Scientist: The target is UPF0235 protein BHW65_07505, from Verrucomicrobiota.

Target sequence: MSETFRIRAVPNAPKSAPAGAYADGVKIKINAPASDGRANAELVKFLSKFFGVGRGGVKIISGETSRDKLVRIEGAQNCLERLRAGE

Starting minibinder: SDRARAEQLARDLPKAQRDFRGAVAEYQETGPADAGAIKRYAEDNAAELKERIDFLERQKAKGRLTGEQKSKLAQIKTVRRQWLGLVAHISQ

The two are predicted to dock like this:
């Protein structure tokens, strides 16, 4: 089972965490700088841990160098709802 | 500055092209299941590119674009049309 949804990435945060709804997606704070793919690696790590899926179950589909991204999660359910709830 | 912004927007063209290809591939992979999110993402990307186009057209009207930047502007317009085409396709 997979789910594709929008995220707004906010790099340079003191802790990686969901930060509420953003458009029809979710804002996620990222504890990493935006440069050299480090924010993307931290985002994948965060989502992998949040949903309990392997890193291969988290894909940044579009917006790799943008704060507005499409991501796909494989192996979890109700992903957007769970992120928006902040759990 | 306007000059720095025009240079950055021209440098960002490959990123815009890649983002469009990723969204099309995702739509082809998932079909209608997540089409609403992809459609809205495409609409927002088209709107963002329109802002870039409007800025660059103003610089062009002032004689402030290089030939390379004029060529990039034309390609940015093509990417925006591609996004709008994806929106239209999903809406059928």
């Amino acid at each position: 089972m997979s789910e594709t949804f929008r995220i707004r990435a906010v790099p340079n945060a003191p802790k990686s965490a969901p930060a509420g709804a953003y458009a029809d997606g979710v804002k996620i704070k990222i504890n990493a700088p935006a440069s050299d793919g480090r924010a993307n690696a931290e985002l994948v790590k965060f989502l992998s841990k949040f949903f309990g899926v392997g890193r291969g179950g988290v894909k940044i589909i579009s917006g790799e160098t943008s704060r507005d991204k499409l991501v796909r999660i494989e192996g979890a359910q109700n992903c957007l709802e769970r992120l928006r709830a902040g759990e | 500055s306007d000059r720095a912004r025009a240079e950055q927007l021209a440098r960002d063209l490959p990123k815009a092209q890649r983002d469009f290809r990723g969204a099309v591939a995702e739509y082809q992979e998932t079909g209608p299941a997540d089409a609403g999110a992809i459609k809205r993402y495409a609409e927002d990307n088209a709107a963002e590119l329109k802002e870039r186009i409007d800025f660059l057209e103003r610089q062009k009207a002032k004689g402030r674009l290089t030939g390379e930047q004029k060529s990039k502007l034309a390609q940015i317009k093509t990417v925006r049309r591609q996004w709008l085409g994806l929106v239209a396709h999903i809406s059928q």

All structures and effects on binding here are computed, not measured.

True or false: with Y41->H, the binder is predicted to bind less well than the starting design.

Colleague: False; predicted binding improves, and H41 is carried forward. On binder helix 2, histidine keeps tyrosine's hydrogen bond to target S62 and its packing against K69 and L70. It gives up target R6 and G63 but adds a hydrogen bond to D68, so a smaller, more polar ring may suit this strand surface.

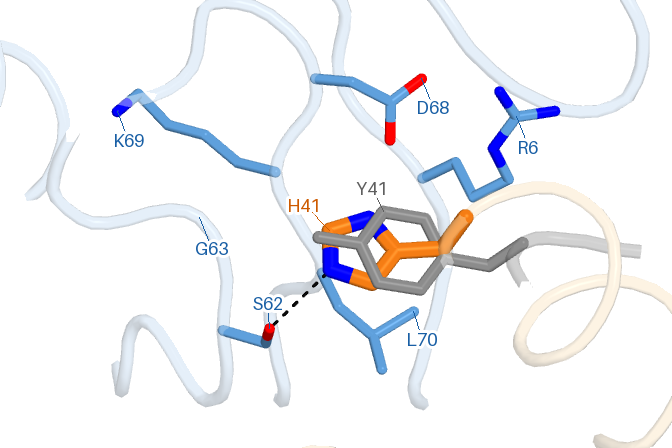
Y41->H, with the old side chain gray, the new one orange, and target R6, S62, G63, D68, K69 and L70 blue. These views use one predicted model apiece and draw its polar contacts as dashes; the description keeps to bonds found in a majority of the models.

Scientist: Would swapping the running best for D19->L + G22->V improve predicted binding?

Colleague: No, a large setback. On binder helix 1, D19 hydrogen-bonded to the backbone of target G63 and E64, while G22 grazed target I61. This design cannot be placed reliably, so its contacts are unknown and neither mutation can be blamed alone.

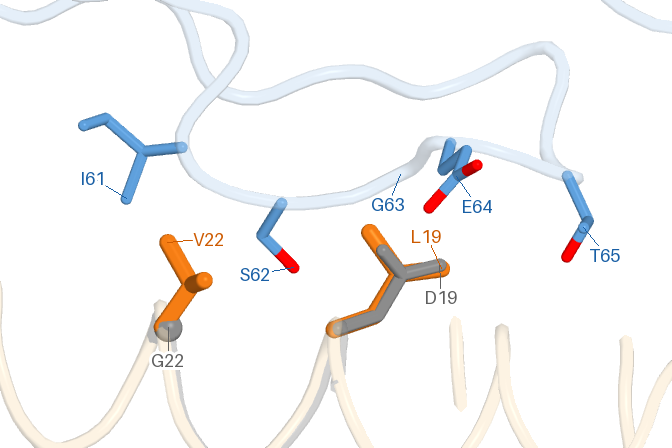
D19->L + G22->V laid onto the earlier pose, beside target I61 through T65.

Scientist: After R18->N + D19->H, does predicted binding go down?

Colleague: Yes, sharply, again without a dependable pose. The mutations remove both the aspartate that held the target loop and the arginine that paired with target E64. Either loss could matter.

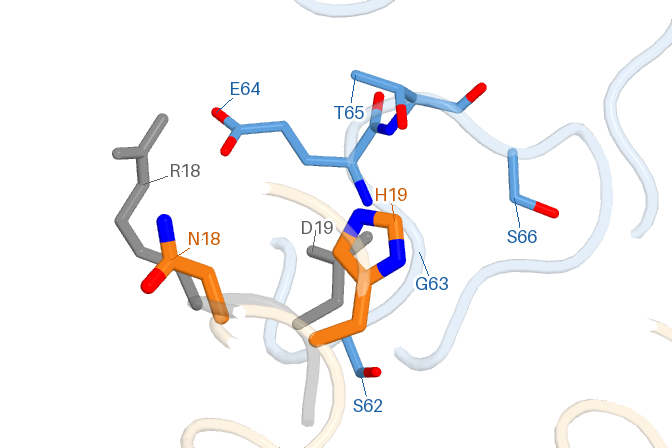
R18->N + D19->H beside target S62 through S66.

Scientist: True or false: A37->T weakens modelled binding.

Colleague: False; it strengthens it, and T37 joins the running best. Both side chains rest against target R6 from helix 2. Elsewhere, binder D19 and E48 gain hydrogen bonds to the backbone of target T65 and R67, respectively, so the benefit may be indirect.

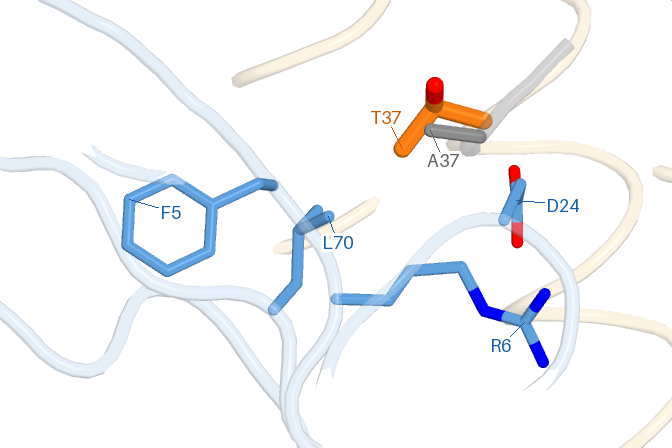
A37->T beside target F5, R6, D24 and L70.

Scientist: Would E26->D improve on the running best?

Colleague: No, predicted binding falls steeply. On helix 1, aspartate keeps the salt bridge to target R72 and contact with I61, but loses T4 and L70. Binder D19 also loses its bond to the target T65 backbone. The charge is unchanged, so shorter reach is the likely problem.

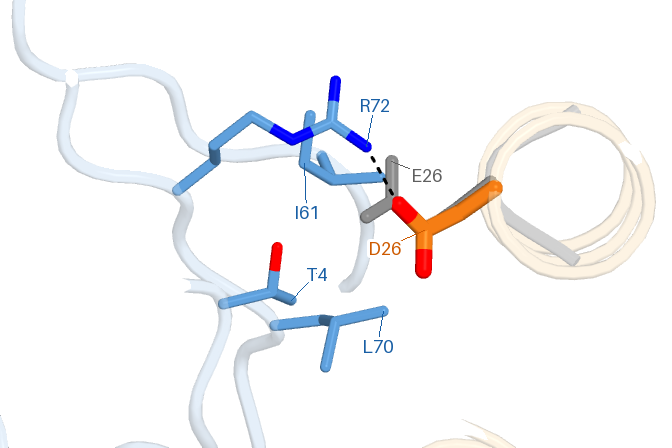
E26->D beside target T4, I61, L70 and R72.

Scientist: Does predicted binding drop after R40->Y + D44->R?

Colleague: Yes, it drops. These helix 2 positions lose their salt bridges to target D24 and R6, respectively. The tyrosine lies against target R6 and A23; the new arginine pairs with target D68 but approaches positively charged R8. Binder H41 also loses its bond to D68. The mutations' separate effects are unresolved.

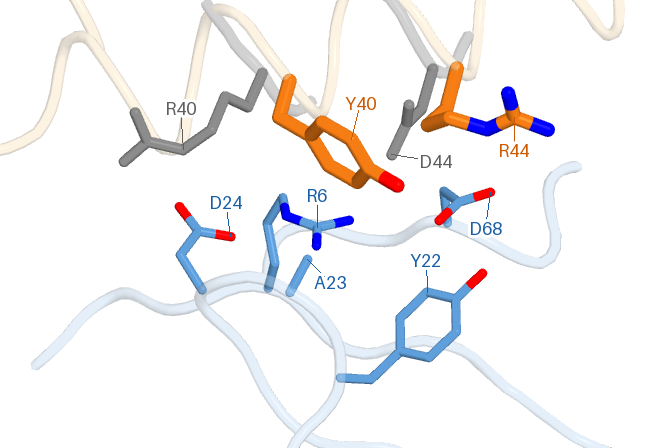
R40->Y + D44->R beside target R6, A23, D24 and D68.

Scientist: True or false: with D19->A, expected binding falls below the running best.

Colleague: True, far below. Alanine keeps the backbone hydrogen bond and packing with target S62, but loses the bonds to the backbone of G63, E64 and T65. This isolates binder D19, whose carboxylate probably anchors that loop despite the nearby negative charge of target E64.

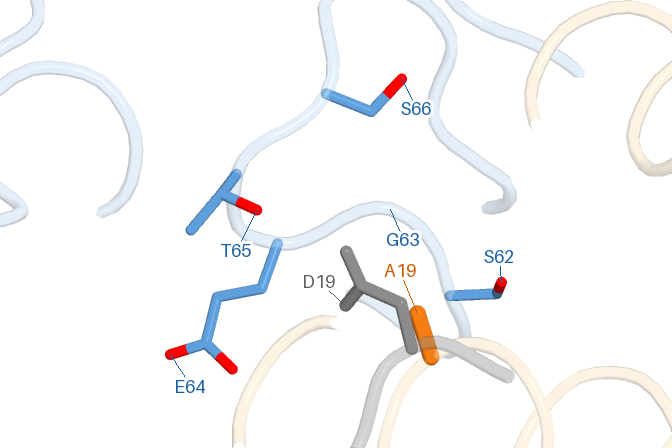
D19->A beside target S62 through S66.

Scientist: Would switching to K15->E improve predicted binding?

Colleague: No, a setback. On helix 1, lysine lay against target E64 and T65, whereas glutamate keeps only T65. Repulsion from E64 is a plausible cause.

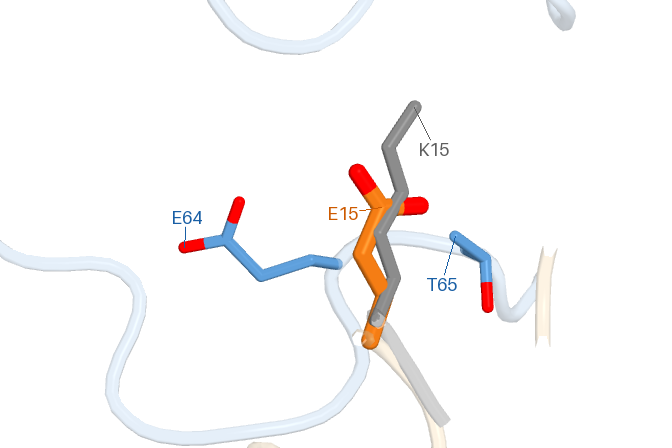
K15->E beside target E64 and T65.

Scientist: After D34->L, does modelled binding go down?

Colleague: No, it goes up, and L34 is kept. Aspartate on helix 2 only skimmed target T4, while leucine settles against it. A nonpolar side chain may better suit the threonine's methyl group.

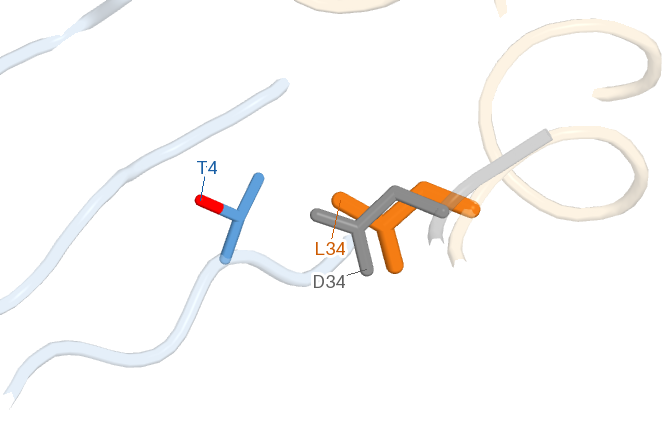
D34->L beside target T4.

Scientist: True or false: E48->L + R52->A lowers predicted binding.

Colleague: True, it does. On helix 2, leucine still touches target S66 but loses glutamate's hydrogen bonds to S66 and R67 and its salt bridge with R67. Alanine loses arginine's bond to the target T65 backbone and makes no lasting contact. Either mutation could be responsible.

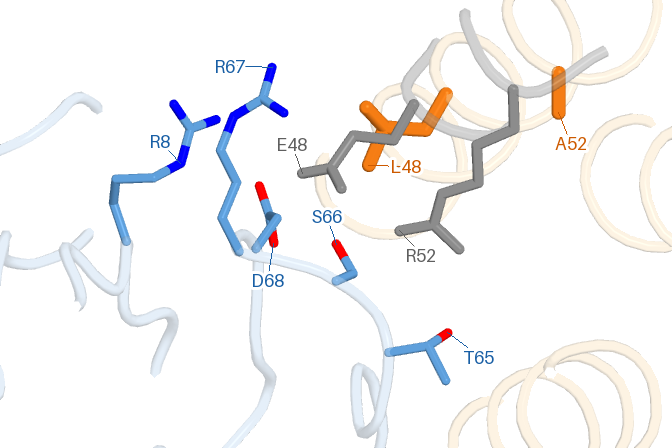
E48->L + R52->A beside target T65, S66 and R67.

Scientist: Would E26->D + D44->L be an improvement?

Colleague: No, a predicted setback. Aspartate again loses target T4 and L70. Leucine stays against target D68 but cannot form the salt bridge with R6, and binder R40 loses its pairing with target D24. The earlier result makes E26->D the likelier cause.

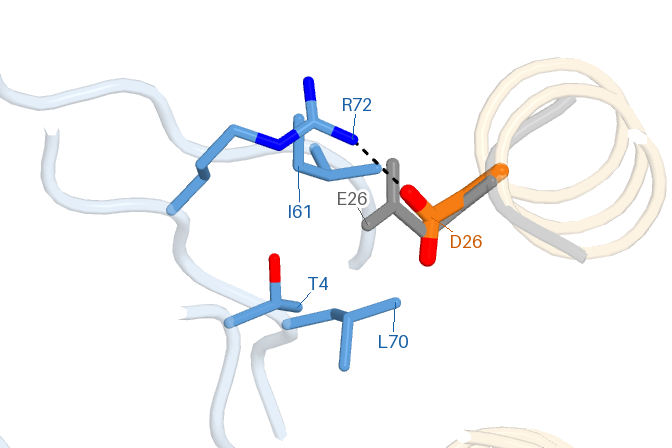
E26->D beside target T4, I61, L70 and R72.

Scientist: Does expected binding fall with R40->S?

Colleague: No, it stays about level, and the running best keeps R40. Serine gives up the salt bridge to target D24 but also removes a positive charge beside target R6, which it hardly reaches. Those effects may cancel.

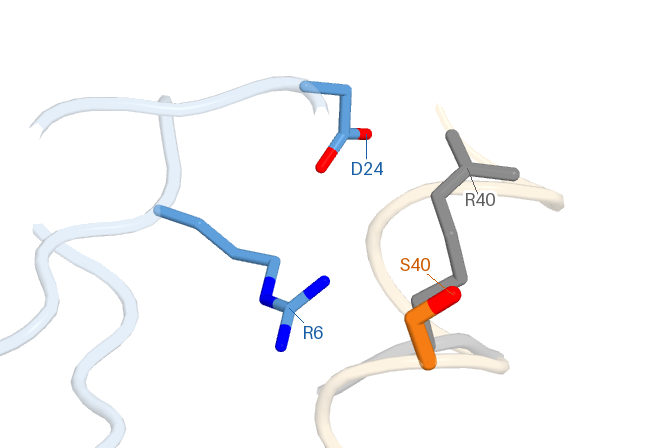
R40->S beside target R6 and D24.

Scientist: True or false: with E26->H, the design is predicted to bind less well.

Colleague: False; predicted binding is about equal, so E26 stays. Histidine retains the hydrogen bond to target T4 and contact with I61, while losing L70 and R72. Binder E29 takes over the R72 salt bridge, which may compensate.

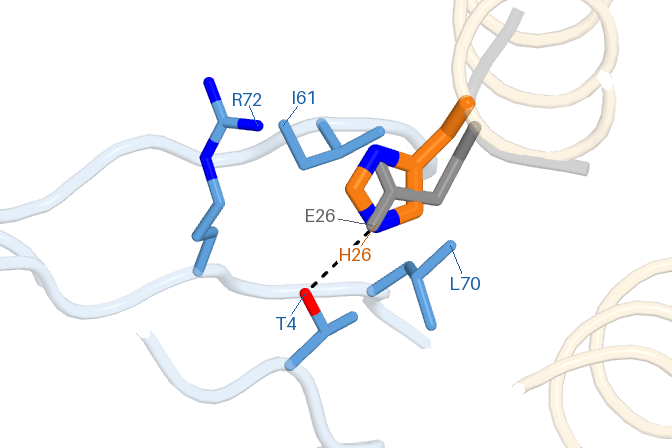
E26->H beside target T4, I61, L70 and R72.

Scientist: Would E26->Y + D44->K improve modelled binding?

Colleague: No, it is a sideways move and is not kept. Tyrosine covers target T4 and I61, and binder E29 again picks up target R72. Lysine touches target D68 without aspartate's bridge to R6. Binder K15 and L34 lose contact with target E64 and T4, respectively, so gains and losses may balance.

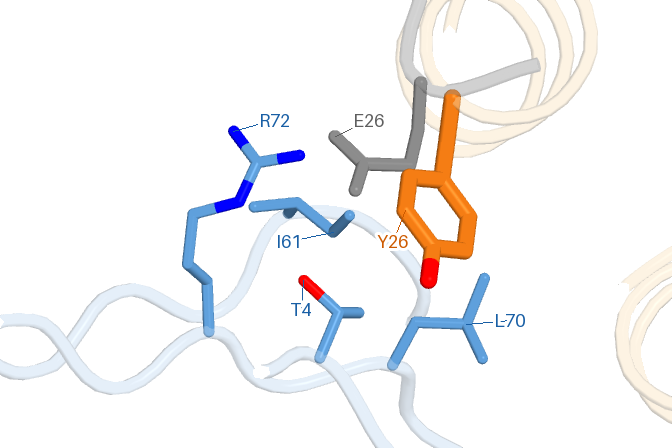
E26->Y beside target T4, I61, L70 and R72.

Scientist: After E26->L + D44->A, does predicted binding decline?

Colleague: No, it rises, and both mutations enter the running best. Leucine gives up glutamate's polar bonds but offers a nonpolar surface to target T4 and I61, while binder E29 pairs with target R72. Alanine loses the bridge to target R6 but removes a negative charge beside D68. Either mutation could help; neither is isolated.

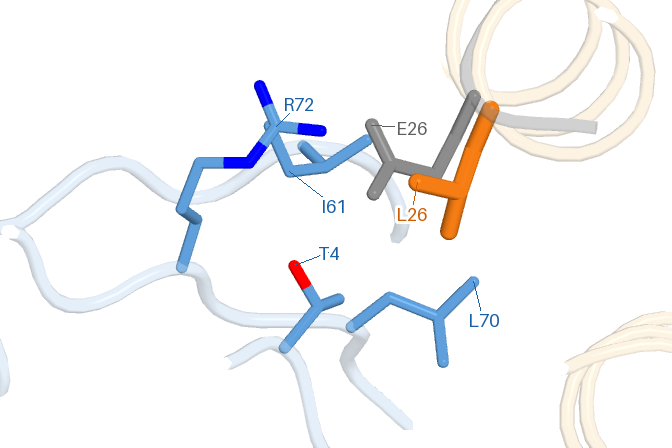
E26->L beside target T4, I61, L70 and R72.

Scientist: True or false: E48->I weakens computed binding.

Colleague: False; it is roughly unchanged, and E48 stays. Isoleucine trades the polar bonds to target S66 and R67 for packing against R67, while binder N45 bonds to S66. This hints that losing binder R52 drove the earlier E48->L + R52->A setback, though the substitution and background differ.

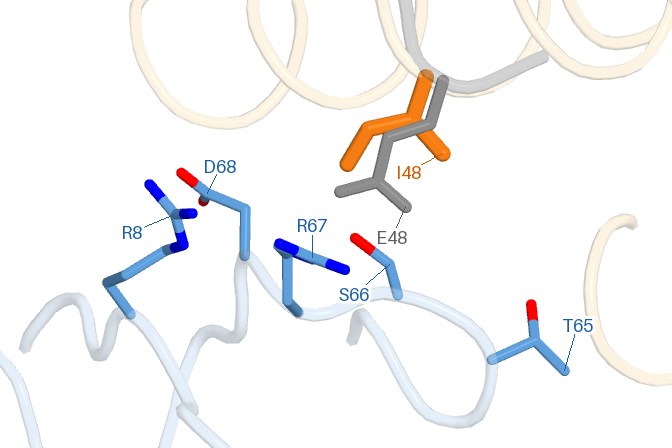
E48->I beside target S66, R67 and D68.

Scientist: Would swapping in T37->V improve predicted binding?

Colleague: No, it makes little difference, so T37 remains. In the running best, threonine touches target R6 and hydrogen-bonds to D24. Valine, similarly shaped but lacking the hydroxyl, only brushes those residues and target L70, suggesting that the bond contributes little.

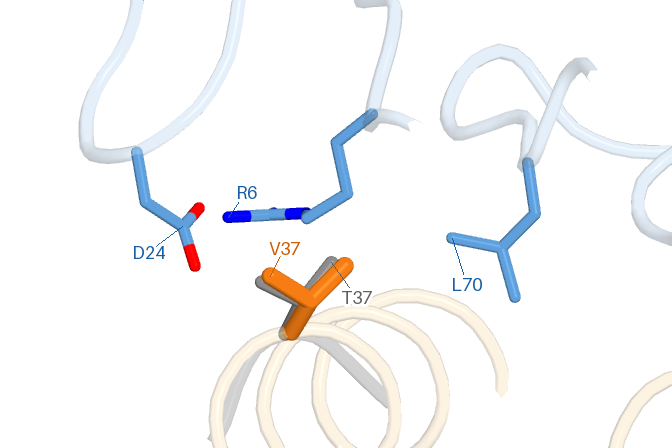
T37->V beside target R6, D24 and L70.

Scientist: With G22->Y + E48->Y, does modelled binding go down?

Colleague: Yes, it goes down. Binder Y22 presses against target I61, where glycine made scant contact. Binder Y48 lies against target T65 and S66, trading glutamate's polar bonds for one to the T65 backbone. Binder D19 loses a hydrogen bond to T65, and L26 loses target T4. The added bulk may disturb neighbouring contacts, but neither ring can be singled out.

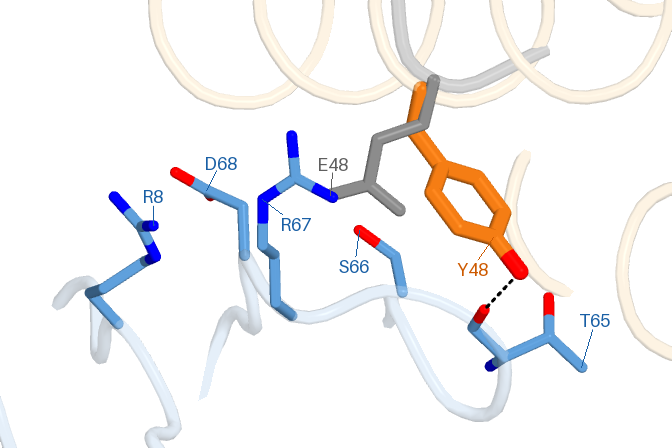
E48->Y beside target T65, S66 and R67.

Scientist: Which design is best overall?

Colleague: The one carrying E26->L + D34->L + A37->T + Y41->H + D44->A. Its predicted binding is far better than the starting design's, and its interface is modelled with confidence.

Final sequence: SDRARAEQLARDLPKAQRDFRGAVALYQETGPALAGTIKRHAEANAAELKERIDFLERQKAKGRLTGEQKSKLAQIKTVRRQWLGLVAHISQ

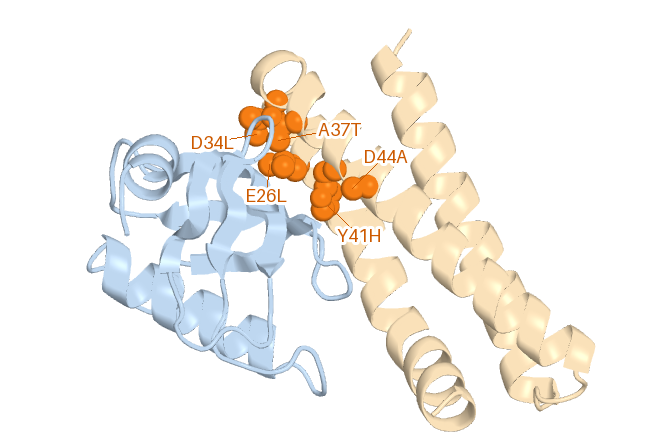
The final complex, with the target pale blue, the binder pale orange, and side chains that differ from the start as orange spheres.

Scientist: What does this target want from a binder?

Colleague: The predictions favor a polar grip on the target loop from G63 to R67. Binder D19 is the clearest anchor, with K15 and R18 beside target E64 and probably help from binder R52 at target T65. On the strands, they favor histidine at binder 41, bonding to target S62 and D68, and leucine at 34 against target T4.

Binder 26 does best when it reaches both target T4 and I61, especially as leucine paired with alanine at 44, with binder E29 serving target R72. Threonine or valine suits binder 37, while 40 tolerates serine and 48 isoleucine.

The predictions argue against replacing binder D19, shortening 26 to aspartate or putting glutamate at 15. They also disfavor the combinations R40->Y + D44->R, E48->L + R52->A and G22->Y + E48->Y.